A surface built from helices posed a problem of mixed chemistry: leucines, isoleucines and valines lay among glutamates, glutamines and lysines, so a binder had to cover nonpolar carbon while living beside charged and polar groups. The surface belonged to a streptococcal HTH merR-type domain-containing protein, and the binder was an 83-residue miniprotein with two helices. All structures here were computed, and every statement about binding rests on a prediction rather than a measurement.

Target sequence: MKTMKEVAEELGLSHDTIRYYERIGLLQVPRDKNGYRQFDQQSIDWLFLVKMLRKSGMSIESLVDYVGLVRQGDSTIAARKAILQEQEERLKEQIAQQEAVLEMLSHKVATYDSQLLHFEQERLDKGE

Starting binder: DRELNIRFIASMLRYLAETVGQIIETIAAIGEVNRQLAETDPDTPAGRKRRKELKEQRKRGFRSLKRKFKLYAHFERVLRSVA

Predicted starting complex, target first:
Amino acid sequence: MKTMKEVAEELGLSHDTIRYYERIGLLQVPRDKNGYRQFDQQSIDWLFLVKMLRKSGMSIESLVDYVGLVRQGDSTIAARKAILQEQEERLKEQIAQQEAVLEMLSHKVATYDSQLLHFEQERLDKGE
Amino acid sequence: DRELNIRFIASMLRYLAETVGQIIETIAAIGEVNRQLAETDPDTPAGRKRRKELKEQRKRGFRSLKRKFKLYAHFERVLRSVA
């Protein structure tokens, strides 16, 4: 069993973020007799998964939907996969945009190198 | 279909997203080098030295960028193999 402080440090999440996830239904953590949260390994593993889906860029709304589907059991596996595939498609769109930017930058580099070669050739022709 | 497979997919999505972020940052850094090149004087010794340094920095940036695109393609292929 681990405390909020230990879990927040281990996972690199703020206390406020963990409280927020609990408030909106992404996480349920038992309390002890004194009202302190007790994180078992299953809760820690689940919180790590939630963090990783957020880090992938999944919106809070999609993540709540995803978590709700998990709670319904194995009948929803196809729907869960569809949510993750949609997120992958968004990342593919971002990478395609960056490939276009890279192509433009590569053209600028080739133009600069060509201009330098012309300048050097012009000097050789004149100062021979 | 299994919970382990779903966790693996989520981990791959995180690595893909982190790699996209690094690509964006590297492209921005190369753009800044190009801006500095446009501001240097090629007709002075100090300007020529600075331009040489900037061109080397840009070459390193492009090599780094190629590695990151390859890493993205690798993670994407791994993700597709479980789908």

Each candidate was made from the current lead, initially the starting binder, and compared with it. Residues belong to the binder unless identified as the target's.

The first candidate combined F69->L and E76->D, and following these changes the binder was predicted to bind more weakly. Both positions lay in helix 2, where F69 had rested against target I95, Q98, E99 and L102, and E76 had formed a salt bridge with target K92. The candidate could not be placed reliably on the target, so its contacts were unknown. Leucine offers less surface than phenylalanine and aspartate less reach than glutamate, and either loss could have mattered. Neither change was kept.

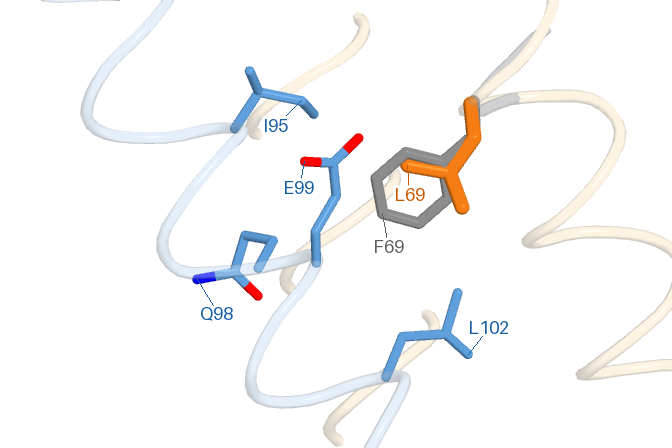
F69->L overlaid on the earlier pose near target I95, Q98, E99 and L102, with the old side chain gray, the new one orange and target residues blue. Dashes in these pictures mark polar contacts in a single prediction; some don't hold up in repeat predictions, and the text doesn't count them.

With A10->W in helix 1, predicted binding stayed about where it was. The alanine had touched target L53, whereas the tryptophan reached target W46, L49, Y66 and L84. Elsewhere, I6 and I9 gained contacts with target I77 and K81, respectively, but E3 came close to the like charge of target D74. That repulsion may have offset the added packing, a reminder that more contact need not mean a better interface. The current lead retained alanine.

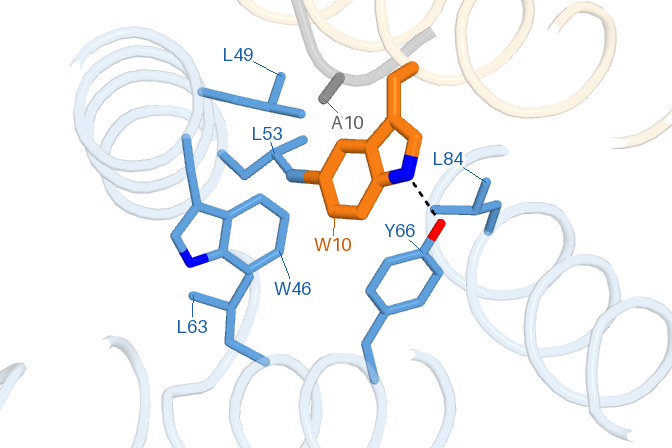
A10->W among target W46, L49, L53, L63, Y66 and L84.

Relative to the current lead, the candidate carrying I6->E and K66->Q was expected to bind better. In helix 1, I6 had only grazed target Y66 and R80. Glutamate made a hydrogen bond to that tyrosine and a salt bridge to that arginine, giving both polar groups a suitable partner. Binder position 66, in helix 2, had no lasting contact before or after. The contacts thus pointed to E6 as the likelier cause, although the changes were not tested separately. Both were carried forward.

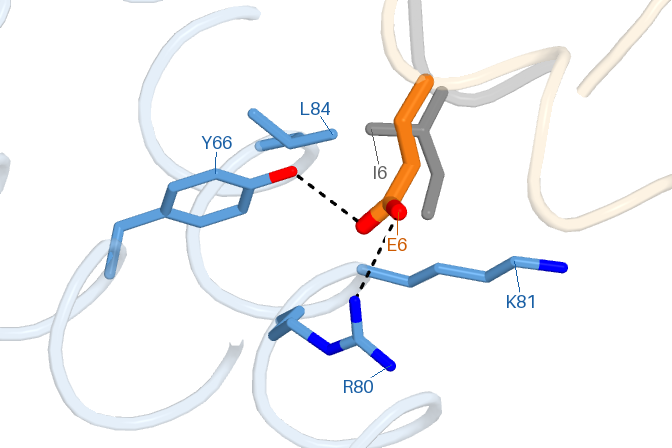
I6->E beside target Y66, R80, K81 and L84.

Together, A10->P and Y15->R greatly weakened the modelled association. A10 had lain against target L53, while Y15, also in helix 1, had made no regular contact. No dependable arrangement of the complex emerged afterward. Proline lacks the backbone NH needed for helical hydrogen bonding, so distortion of helix 1 was a plausible cause, though the new arginine could also have contributed. The pair was discarded.

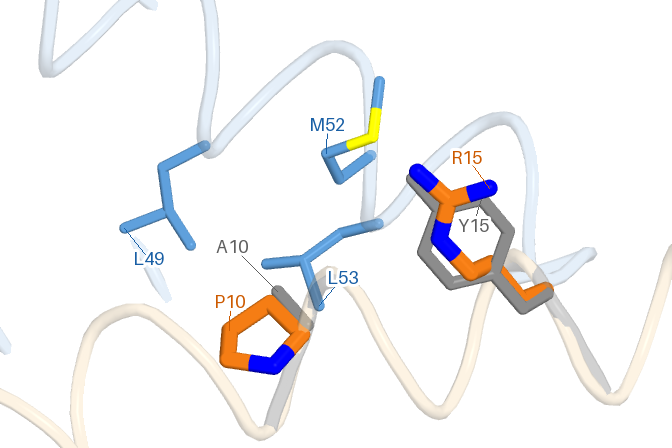
A10->P and Y15->R overlaid on the earlier pose, with target L49, M52 and L53.

Following L71->M and E76->L in helix 2, the binder was predicted to bind far more weakly. In the current lead, L71 had no consistent target partner and E76 only brushed target K92. These sparse contacts did not explain so large an effect, and the candidate's own placement was uncertain. Removing a carboxylate near a lysine might have played a part. The current lead stood.

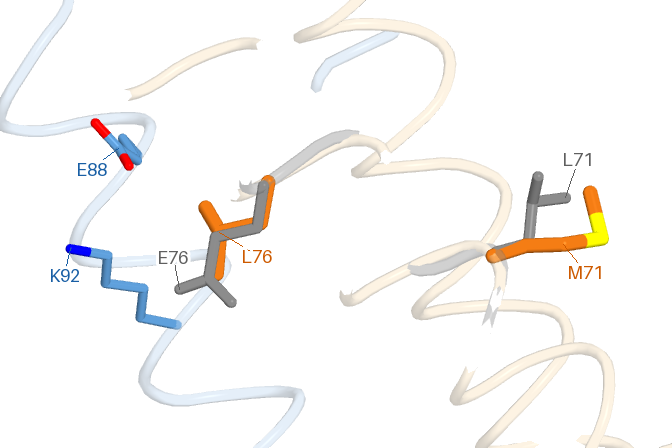
E76->L and L71->M superimposed on the earlier pose, with target E88 and K92.

When A83->F was made at the binder's C-terminus, computed binding went up sharply. The alanine, just beyond helix 2, had made no sustained contact. Phenylalanine lay against target K81, L84, Q85 and E88, with a backbone hydrogen bond to that K81, and elsewhere R7 gained contact with target F48. Lysine, glutamine and glutamate all carry methylene groups beneath their polar tips, and together with the leucine these probably gave the ring a nonpolar bed. This candidate became the current lead.

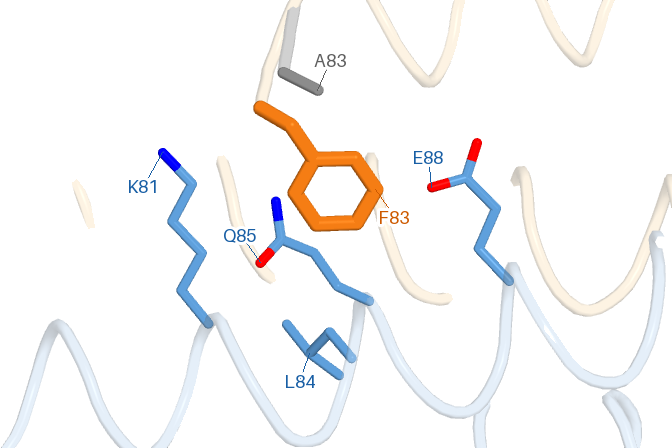
A83->F beside target K81, L84, Q85 and E88.

Relative to that lead, F83->Q was expected to bind worse. Where the ring had covered target K81, L84, Q85 and E88, glutamine merely skimmed the glutamate, and the backbone hydrogen bond was gone. A flexible, polar side chain apparently could not replace a broad nonpolar face, even among mostly polar neighbours. F83 was retained.

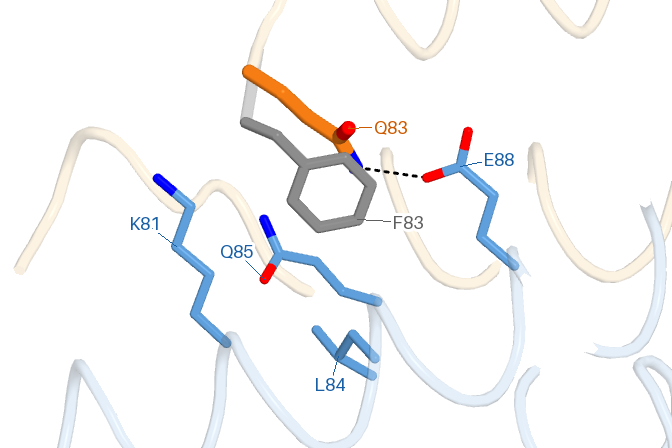
F83->Q with target K81, L84, Q85 and E88.

The change F83->Y greatly weakened the predicted association and was not kept. Tyrosine preserved the ring that had rested on the target helix between K81 and E88, yet no trustworthy binding geometry was found. Its hydroxyl may have been crowded or deprived of water, but there were no contacts to confirm this. Among alanine, glutamine, tyrosine and phenylalanine, the preference seemed to be for a large and wholly nonpolar side chain.

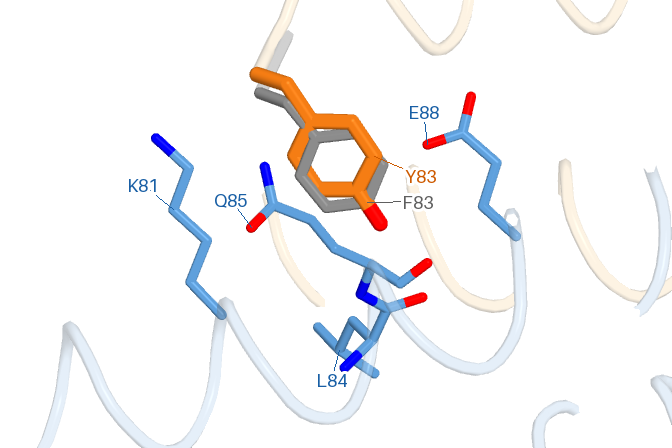
F83->Y overlaid on the earlier pose, near target K81, L84, Q85 and E88.

With K55->E and Q66->G in helix 2, predicted binding fell steeply. K55 had made glancing contact with target D113, Q66 had no regular partner, and the candidate lacked a well-defined position on the target. Reversing the charge could have introduced repulsion from the aspartate, while glycine could have loosened the helix without ever touching the target. The two effects could not be separated, and both changes were dropped.

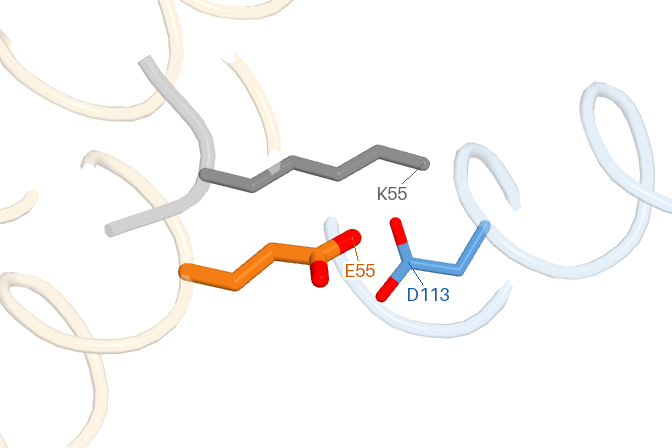
K55->E and target D113.

Compared with the current lead, the candidate with R58->P and R80->K, both in helix 2, was expected to bind far worse. R58 had lain against target V109 and formed a salt bridge with target D113, and proline kept neither interaction. Binder R80 had lightly touched target E88, whereas K80 sat near the like charge of target K81. The binder also shifted: I23 gained target I95, but R7 lost target F48 and F62 lost target V109. A lost ion pair, a disturbed helix and new repulsion were all possible causes, and the candidate was set aside.

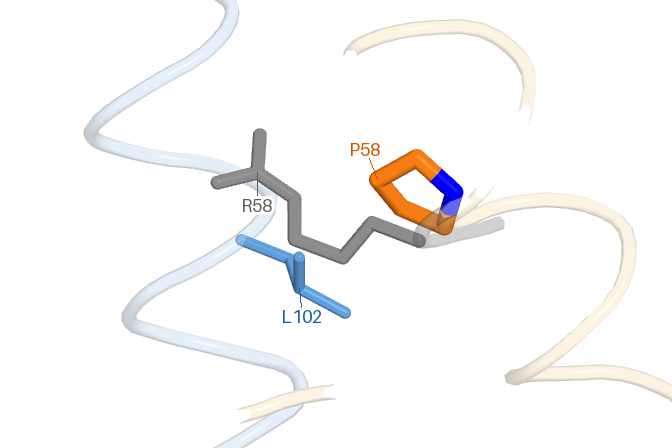
R58->P with target L102, the old binder overlaid on the new pose.

In helix 2, Y72->E severely weakened the computed association. The tyrosine had done two jobs, contacting target I95 and hydrogen bonding to the backbone of target L91. Charged glutamate has neither a ring for packing nor a side-chain hydrogen to donate to a backbone carbonyl. It probably served neither purpose, although the modelled complex was too uncertain to show this. Y72 stayed.

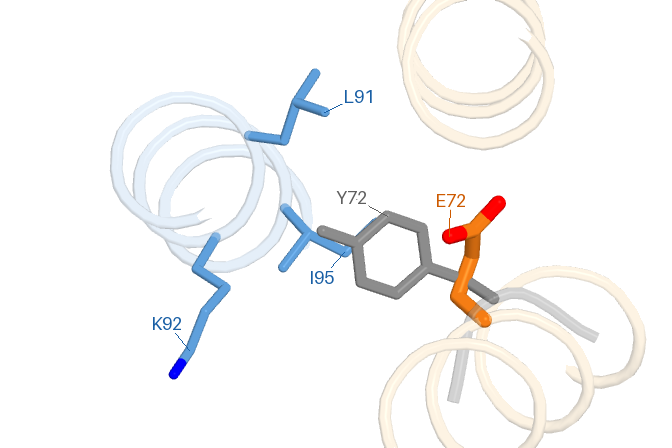
Y72->E superimposed on the earlier pose, beside target L91, K92 and I95.

Following L16->W in helix 1, the binder was predicted to hold the target much more weakly. L16 had met target L91 in a simple leucine-to-leucine contact, and no reliable contacts could be assigned to its replacement. The large, rigid indole may not have fitted between the helices, since a nonpolar side chain helps only where there is room for it. Leucine was kept.

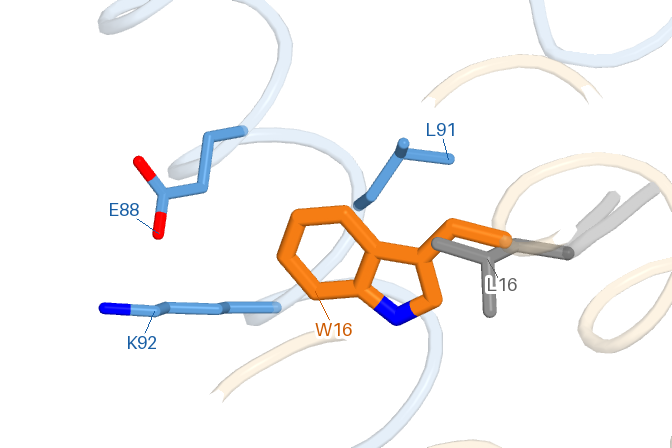
L16->W near target E88, L91 and K92.

When R14->Q was made in helix 1, modelled binding dropped a long way. R14 had leaned on target M52 and K55, while glutamine found no stable partner. The binder moved, and V20, I27 and L65 lost their respective contacts with target Q94, Q98 and L102. Arginine had made no salt bridge here, so its value may have lain in a long side chain whose packing helped keep the helices in register. The change was rejected.

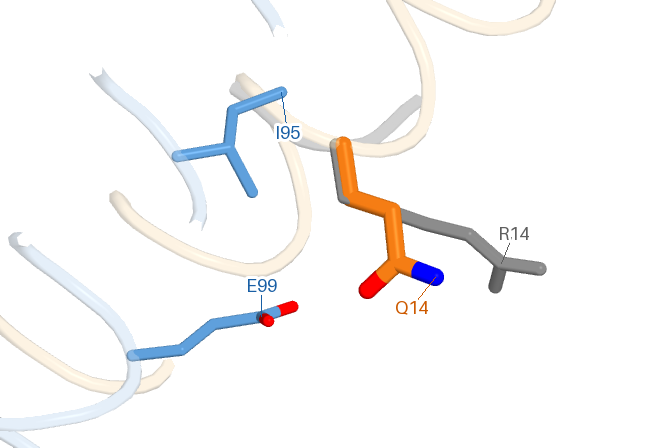
R14->Q with target I95 and E99, the old binder overlaid on the new pose.

Relative to the current lead, E76->P was expected to bind far worse and was not adopted. E76 had touched target K92 while lying near the like charge of target E88. Proline removed that unfavourable pairing, but the candidate had no convincing placement. Any relief was probably outweighed by disruption of helix 2 or by loss of the lysine's partner.

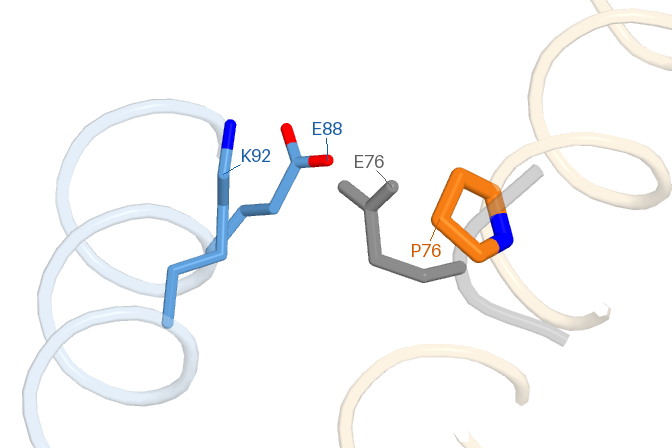
E76->P overlaid on the earlier pose, with target E88 and K92.

Made alone, F69->L greatly weakened the predicted association. The ring had spanned target I95, Q98, E99 and L102, and with leucine the binder again could not be positioned with any certainty. A smaller, branched side chain presumably could not bridge those turns of the target helix. In this lead, at least, the change was costly without E76->D, and F69 remained.

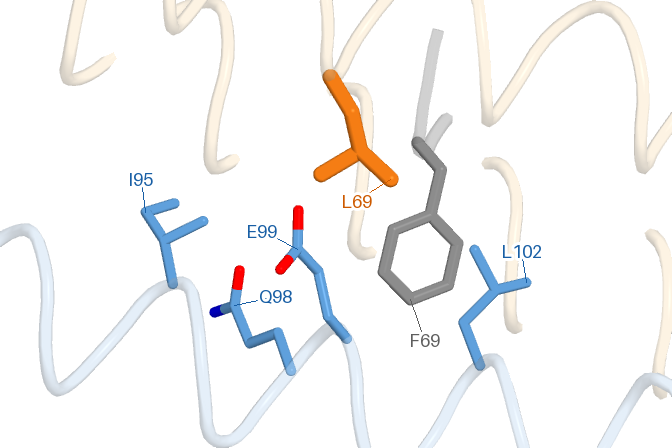
F69->L among target I95, Q98, E99 and L102.

Following L13->G and L16->M in helix 1, computed binding was far weaker. L13 had nestled against target Q87 and E88, and L16 against target L91, but the candidate's binding geometry was unresolved. Glycine removes a side chain and destabilizes helices, while methionine is more flexible than leucine. Either could have loosened this stretch of the interface, and neither was carried forward.

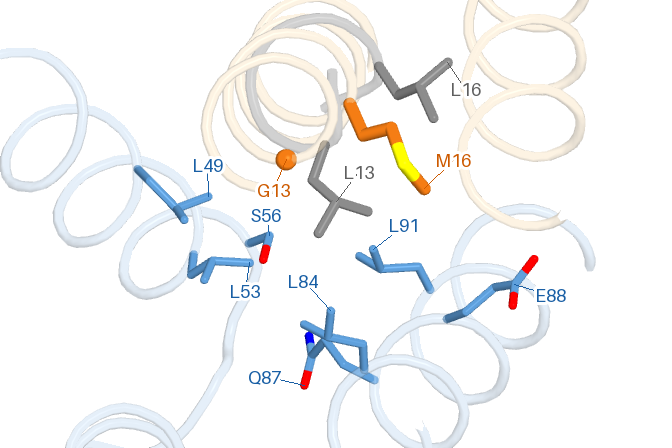
L13->G and L16->M with target L49, L53, S56, L84, Q87, E88 and L91.

With V20->T in helix 1, predicted binding went down sharply. Valine had sat against target Q94, and the candidate gave no dependable complex to compare. Threonine has nearly the same shape but exchanges a methyl for a hydroxyl, which suggested that nonpolar character mattered here even opposite a glutamine. The current lead kept valine.

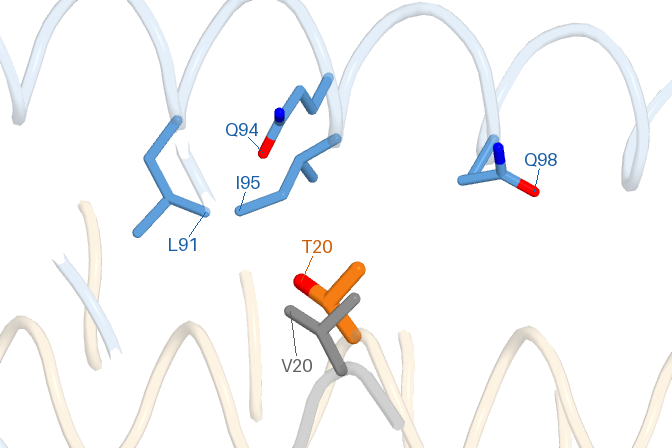
V20->T near target L91, Q94, I95 and Q98.

The best design overall carried I6->E, K66->Q and A83->F, and it was predicted to bind far better than the start, with a confidently modelled interface.

Final binder: DRELNERFIASMLRYLAETVGQIIETIAAIGEVNRQLAETDPDTPAGRKRRKELKEQRKRGFRSLQRKFKLYAHFERVLRSVF

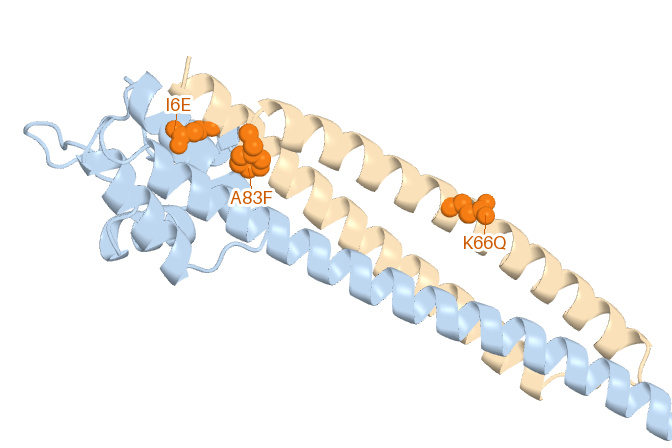
The whole final complex, with the target pale blue, the binder pale orange and the side chains that differ from the start as orange spheres.

Taken together, the predictions favoured a long nonpolar strip laid along the target's helices. Helix 1 supplied aliphatic side chains from I9 to I30, with leucine preferred to tryptophan at 16 and valine to threonine at 20, along with the long R14 against target M52 and K55. Helix 2 and the terminus supplied rings: F69 between target I95 and L102, Y72 with its hydrogen bond to the target backbone, and F83 over the target patch from K81 to E88. Complementary charges flanked this strip, including E6 with target R80 and R58 with target D113, though neither was tested alone.

The predictions disfavoured shrinking those rings, adding polar groups at 20 or 83, and replacing arginine with glutamine at 14. Extra bulk at 10 brought no clear gain. Every candidate that put proline or glycine into a helix also fared far worse, although most carried a second change. What the models favoured for this target was a pair of unbroken helices bearing closely fitted nonpolar side chains, with polar groups placed where the target offered a partner.